# Redesigning a minibinder against a DUF7710 protein

The target was a bacterial DUF7710 domain-containing protein.

Target sequence: MPSIHNPDSIWVFHGEAAQFSGGLFSTKVNAEDWITRHQLTGILTRYPLDTGVYDWAIDRQYFQPRKEYQRSPRFIGRFTSASQEHEHYVNGKREGDSDEFSTETGNDVSDQ

Starting minibinder: DIIDNILRAARGLLRRAKRAPGQEELIKQLKEAIKLIEKVKDDKENLKIQGFYYYDDDKGKNVFVIELEYKGKEYEWFLYIPQ

Predicted structure:
């Protein structure tokens, strides 16, 4: 069946220390299934569609260019915002839910 | 929430730094940044995020940058990511 909804974002997986992304997914669930199946280590990040991350960060006031080099093509093309929604994985398991005997509801020991 | 994402990114890098040899200074600076952000995160009226990003510096090193202002004082961390 054709989908009548266009996603406004996509989930991108980068293996730890990899230069290139290893997969793009329309849903977080599909990405997590793939990460789990292959026991992958890396970061799954939500990217806006049709908007570059540099422009996205400026539009949301998460970044303000203040130096000349921050407006250069080299900087813009290599910029990645760290404020995007994301999840860390180690060997297929979400990091930060590290209470290993809990299934998916792990304790957030850093939150008060 | 933007602050939650920032903390998640910083904590992720901290865990990565703890797994790598010789990263004592990176660990120290990450702990300092996380501690400050956790202390001030609920005082949103006085907190401005000026930059939270990764980039490659002019020597090709990957840098994690945290730039914020709290009660008129600016804080910056330039944190080199282990390879």

Every structure and outcome here came from computer prediction, not from an assay.

## 1. R8Q + R15F

We began with R8Q + R15F in the binder's first helix, where R8 lay against target H86 and H88 and R15 formed a salt bridge with target E95. For this binder, the pair was predicted to hinder binding. The variant could not be placed reliably on the target. Losing the salt bridge may have mattered, but neither replacement was isolated, and the starting design remained the current lead.

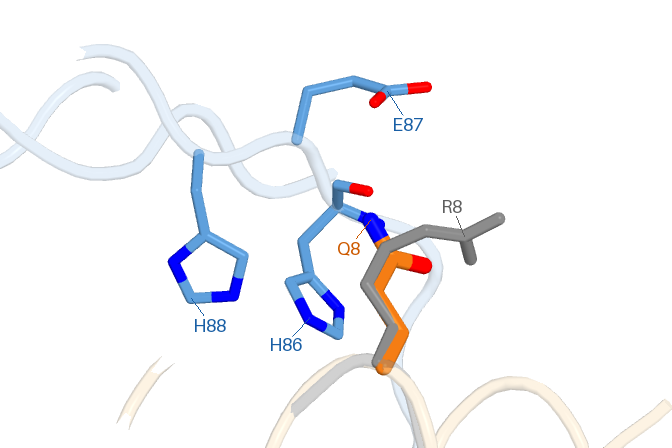
R8Q, laid onto the earlier pose, near target H86, E87 and H88, with the old side chain gray, the new one orange and target residues blue. The close-ups each come from a single predicted structure, whose polar contacts are dashed; the discussion ignores those that don't recur across predictions.

## 2. Q50H + N62W

Q50, in the binder's first strand, made backbone hydrogen bonds to target Q64 and R66, while N62, in its second strand, had no lasting contact. With Q50H + N62W, the binder was predicted to bind far more avidly, and it became the current lead.

H50 hydrogen-bonded to the backbone of target Q61 and rested against target Y62, F63 and Q64, while binder W62 met target R78. The pose moved too, as though the strand had slid by one residue. Binder G51 replaced F52 as backbone partner of target A82, F52 took over from Y53 against target F63, and binder I6 reached A82. This arrangement probably fitted better, though neither replacement could take the credit alone.

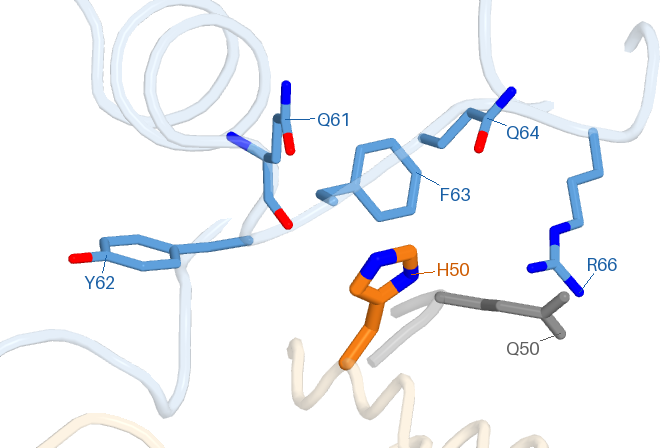
Q50H, with the old binder laid onto the new pose, near target Q61, Y62, F63, Q64 and R66.

## 3. N5A

Binder N5, in the first helix, touched target S83 and Q84 and hydrogen-bonded to the S83 backbone. Our computed verdict on N5A was affinity-neutral, so N5 stayed. Alanine still touched S83, suggesting that the exposed amide's hydrogen bond had added little.

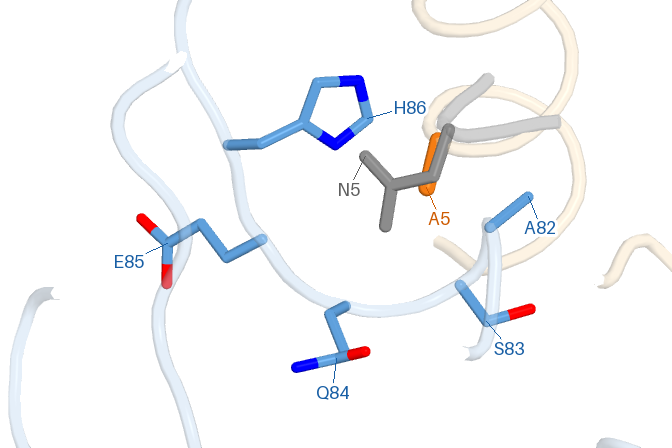
N5A near target S83 and Q84.

## 4. R8Y + F64E

Binder R8 lay against target H86 and H88, and binder F64, in the second strand, against target A82. Carrying R8Y + F64E, the binder was predicted to bind far worse than the current lead, so both were dropped. Y8 gained a hydrogen bond to target E87, but E64 only grazed A82. Putting a charge beside that nonpolar methyl group may have outweighed any gain.

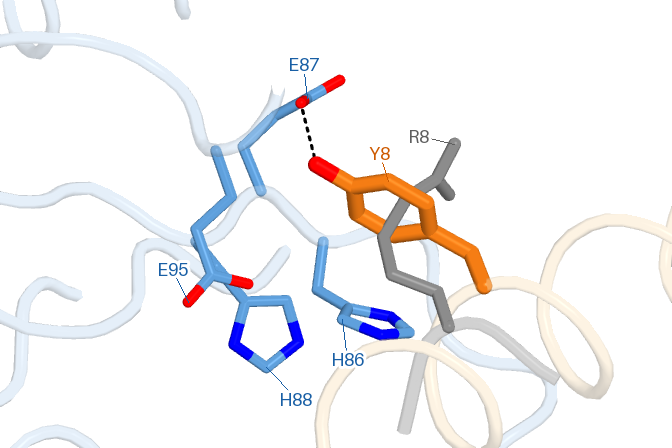
R8Y near target H86, E87 and H88.

## 5. G51F

Binder G51 paired its backbone with target A82. Checked in silico, G51F looked like a major downgrade and was discarded. F51 kept the backbone bond and touched A82, but binder I6 and Y53 both lost hold of that residue. The ring had probably crowded them out.

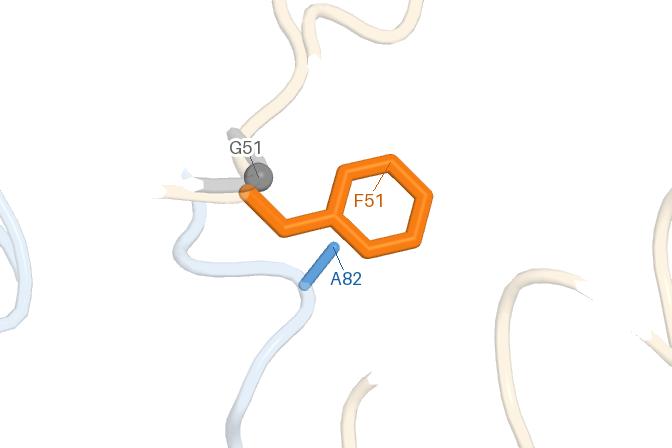
G51F beside target A82.

## 6. G51L

Next came leucine at the same glycine, the backbone partner of target A82. For this binder, G51L was predicted to hinder binding severely, and glycine stayed. Again the backbone bond survived, but binder I6 left A82 and binder Y53 left target S81. The trouble seemed to be bulk, whether aromatic or not.

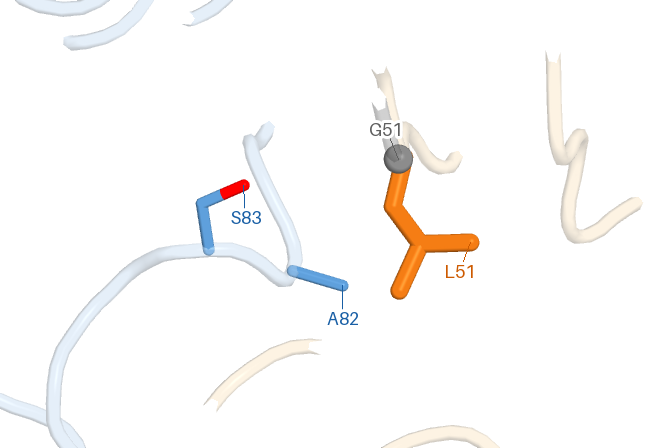
G51L beside target A82 and S83.

## 7. A9L

Binder A9, in the first helix, only brushed target A82 and H86. With A9L, the binder was expected to bind far less avidly, so alanine was retained. Leucine pressed against both residues, while binder Y53 lost target S81. Filling this small space may have disturbed the neighbouring strand.

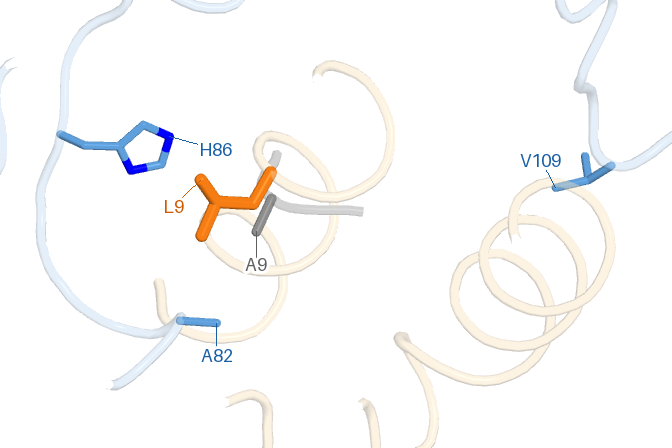
A9L near target A82, H86 and V109.

## 8. R8Q

R8Q now came alone, replacing the arginine beside target H86 and H88. The prediction labelled it affinity-neutral, and it was not adopted. Q8 touched H86 and hydrogen-bonded to its backbone, so a positive charge seemed unnecessary here. That cast suspicion on R15F in the first variant, although the lead had since changed.

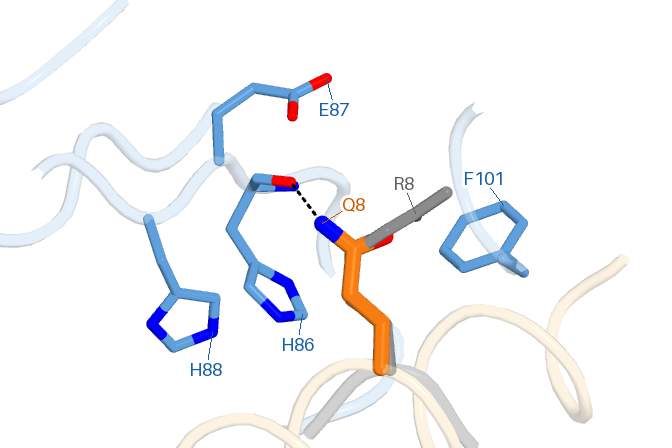
R8Q near target H86, E87 and H88.

## 9. Y53E + W62K

Binder Y53 paired its backbone with target T80 and touched target S81 and A82, while binder W62 leaned on target R78. Carrying Y53E + W62K, the binder was modelled as binding far worse than the current lead, which stood.

K62 held no lasting contact, and the strand appeared to slip back toward its starting alignment, leaving E53 against target F63, F75 and F79. A carboxylate among aromatic rings and the loss of the tryptophan could each have been costly.

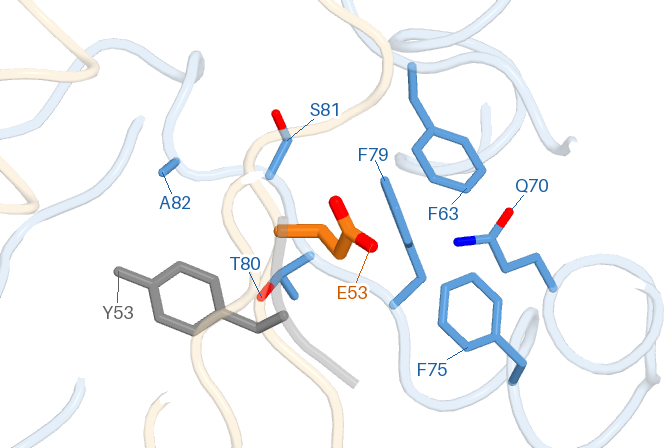
Y53E near target F63, F75, F79, T80, S81 and A82.

## 10. Y53H

This variant changed only Y53, the binder residue lying along target T80, S81 and A82. Checked computationally, Y53H looked like an upgrade and became the current lead. H53 kept the backbone pairing and the A82 contact, and added a hydrogen bond to T80. Its smaller ring probably placed a polar nitrogen within the threonine's reach.

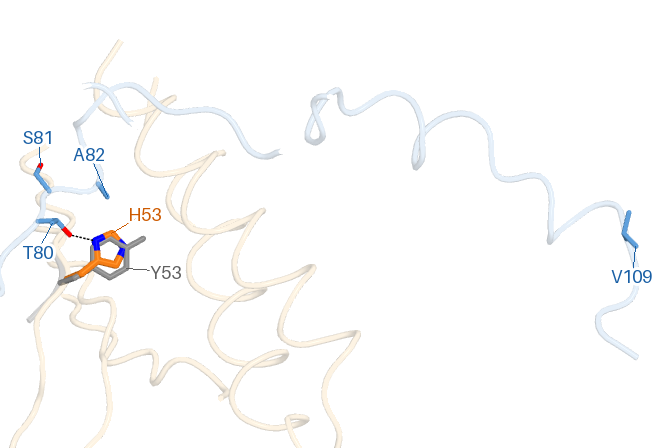
Y53H near target T80, S81 and A82.

## 11. F52K + F64N

Binder F52 nestled against target F63, F75 and F79, and binder F64 covered target A82. For this binder, F52K + F64N was predicted to hinder binding greatly, and both were rejected. No dependable pose emerged. Making both nonpolar contacts polar plausibly undermined the interface, though their separate costs were unknown.

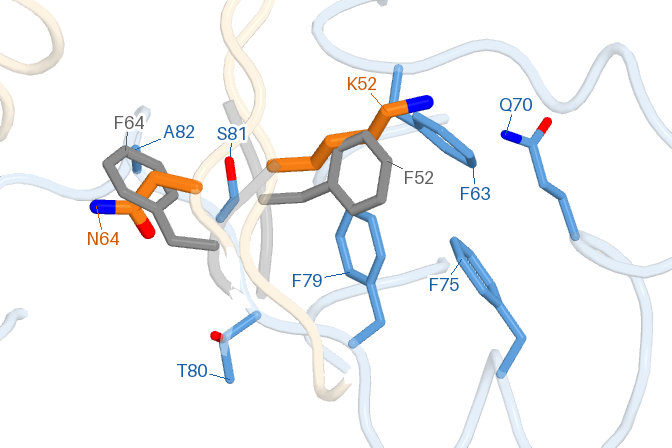
F52K + F64N, with target F63, F75, F79 and A82.

## 12. F52L

Here binder F52 alone was replaced, at the aromatic patch of target F63, F75 and F79. With F52L, the binder was predicted to bind less avidly, so phenylalanine stayed. Leucine reached the same residues, but a smaller side chain without a flat ring presumably fitted them less fully.

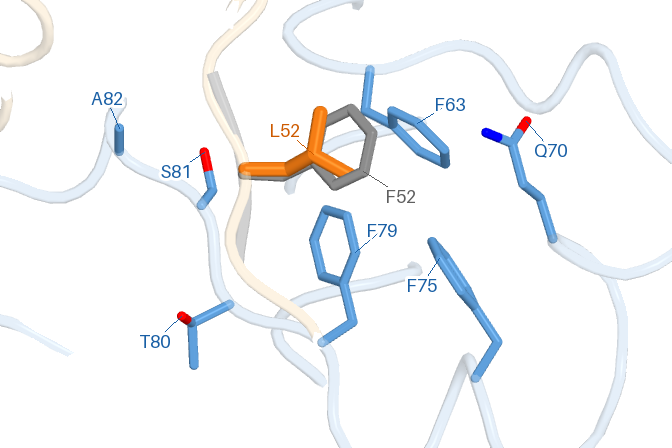
F52L near target F63, F75 and F79.

## 13. R8K

We returned to binder R8, alongside target H86 and H88. R8K came out as affinity-neutral in the modelling and was not carried forward. K8 hydrogen-bonded to the H86 backbone and formed a salt bridge with target E87, while binder R19 formed one with target E95. Such surface pairs compete with water, which may explain why they brought no gain.

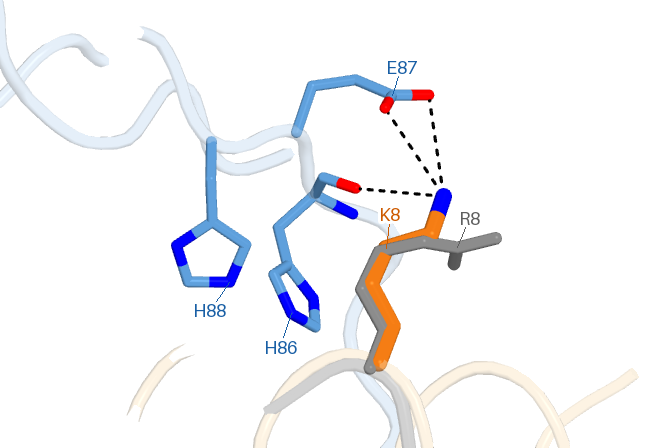
R8K near target H86, E87 and H88.

## 14. G51R

G51R put a long, charged side chain on the binder's backbone partner for target A82. Carrying it, the binder was predicted to bind far worse than the current lead, and it was set aside. R51 hydrogen-bonded to target S81, but the A82 pairing vanished, binder I6 and H53 left A82, and binder Y54 lost its hydrogen bond to target Y69. Once more, there seemed to be no room.

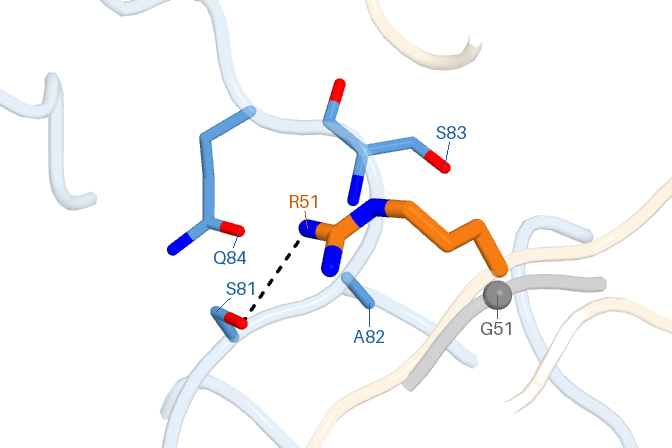
R51 of G51R near target S81, A82 and S83.

## 15. G51H + Y55F

Binder G51 paired with target A82, and Y55, farther along the strand, rested on target R78. Checked in silico, G51H + Y55F looked like a steep downgrade, and neither was kept. F55 still met R78, but the pose shifted, with H51 against target S81 and A82 and binder I6 displaced. The earlier glycine replacements made G51H the likelier cause.

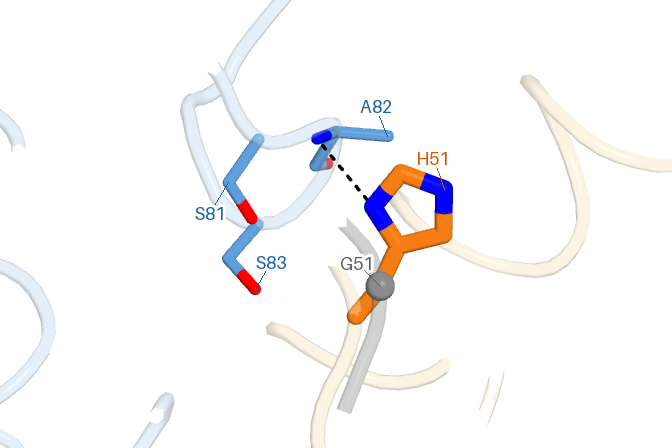
G51H near target S81, A82 and S83.

## 16. Y55Q

Now only binder Y55, the ring against target R78, was changed. For this binder, Y55Q was expected to hinder binding substantially, so tyrosine remained. Q55 touched target F75 instead, and in the shifted pose binder I6 lost target A82 and binder H50 lost target Y62. An aromatic face against the arginine had probably helped hold the strand in place.

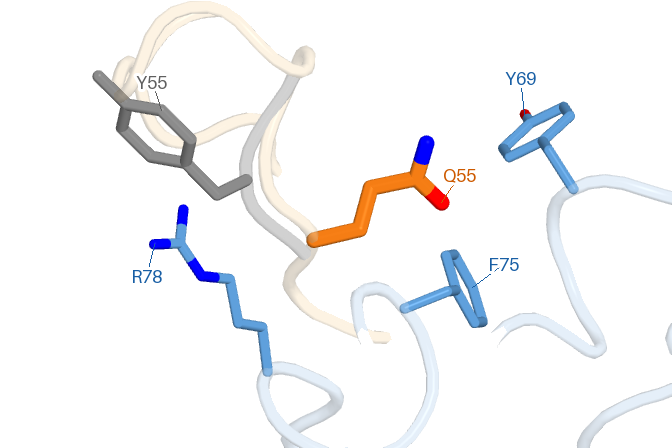
Y55Q near target Y69, F75 and R78.

## 17. I2H

Binder I2, at the start of the first helix, touched target Y62 and S83. With I2H, the binder was predicted to bind more avidly, and it became the current lead. H2 preserved both contacts and hydrogen-bonded to S83, while binder I6 gained a backbone bond to target A82. A ring able both to pack and to hydrogen-bond probably suited this partly polar spot.

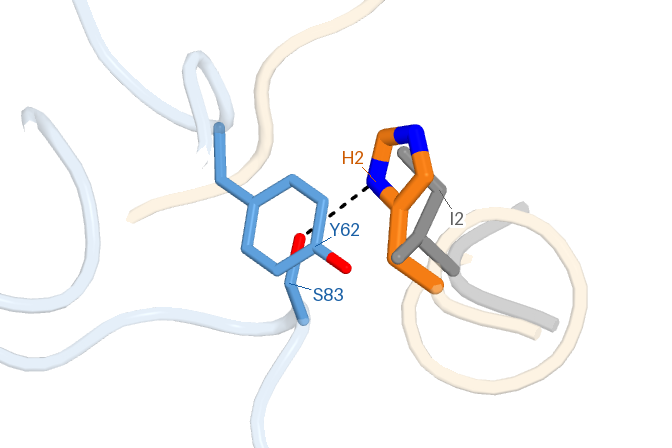
I2H near target Y62 and S83.

## 18. R8P + E76D

Binder R8 touched target H86, while E76, in the binder's third strand, had no regular partner on the target. The computed verdict on R8P + E76D was affinity-reducing, and the lead was unchanged. P8 only skimmed target H86 and H88, and D76 still made no lasting contact. Proline may have strained the helix, though the aspartate could also have unsettled its strand.

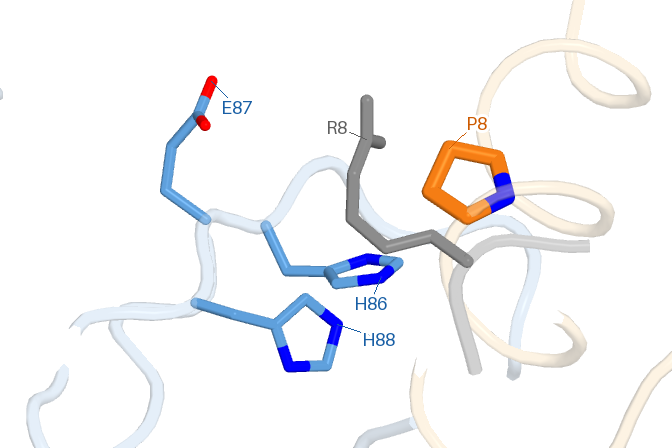
R8P near target H86, E87 and H88.

## 19. R8S + I49W

Binder R8 lay on target H86, and binder I49, in the first strand, just brushed target Y62. Carrying R8S + I49W, the binder was predicted to bind far worse than the current lead, and both were dropped. S8 hydrogen-bonded to target H86 and H88, W49 still hardly reached Y62, and binder D57 stopped packing against target R74. These contacts did not readily explain so large a drop.

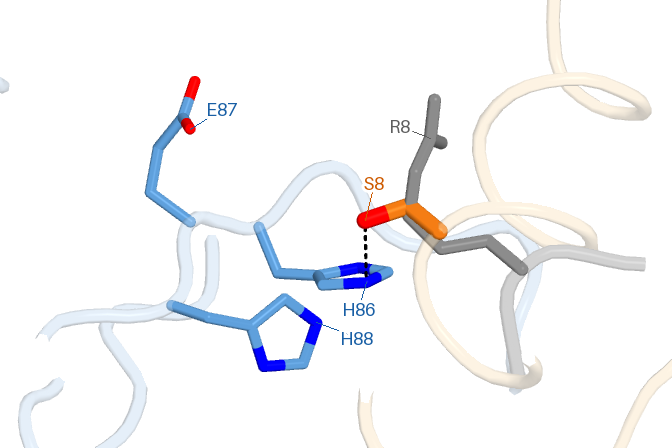
R8S near target H86, E87 and H88.

## What the predictions favored

The best design came from variant 17 and carried I2H + Q50H + Y53H + N62W. It had a confidently modelled interface and was predicted to bind far better than the starting design.

Final sequence: DHIDNILRAARGLLRRAKRAPGQEELIKQLKEAIKLIEKVKDDKENLKIHGFHYYDDDKGKWVFVIELEYKGKEYEWFLYIPQ

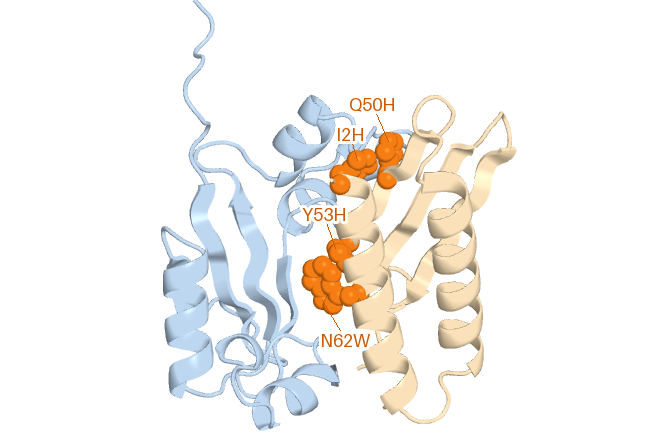
The final complex, with the target pale blue, the binder pale orange and side chains that differ from the start as orange spheres.

So what did this target want? The predictions favored a binder strand paired with target T80 and A82, with glycine at binder position 51 and a small alanine nearby at 9. That apparently left room for binder I6, H53 and F64 around A82. They preferred phenylalanine at 52 against target F63, F75 and F79, and an aromatic ring at 55 against target R78. Histidines at binder positions 2 and 53 combined packing with hydrogen bonds to target S83 and T80, while H50 and W62 were favored as a pair.

At the edges, binder R15 and R19 formed salt bridges with target E95, and binder D57 with target R74 and R78, though none was tested alone. Binder position 5 tolerated alanine, and position 8 glutamine or lysine. The predictions argued against bulk at 9 or 51, against losing the ring at 52 or 55 and, less directly, against polar side chains at 64. Extra contacts at one position were no help when its neighbours lost theirs.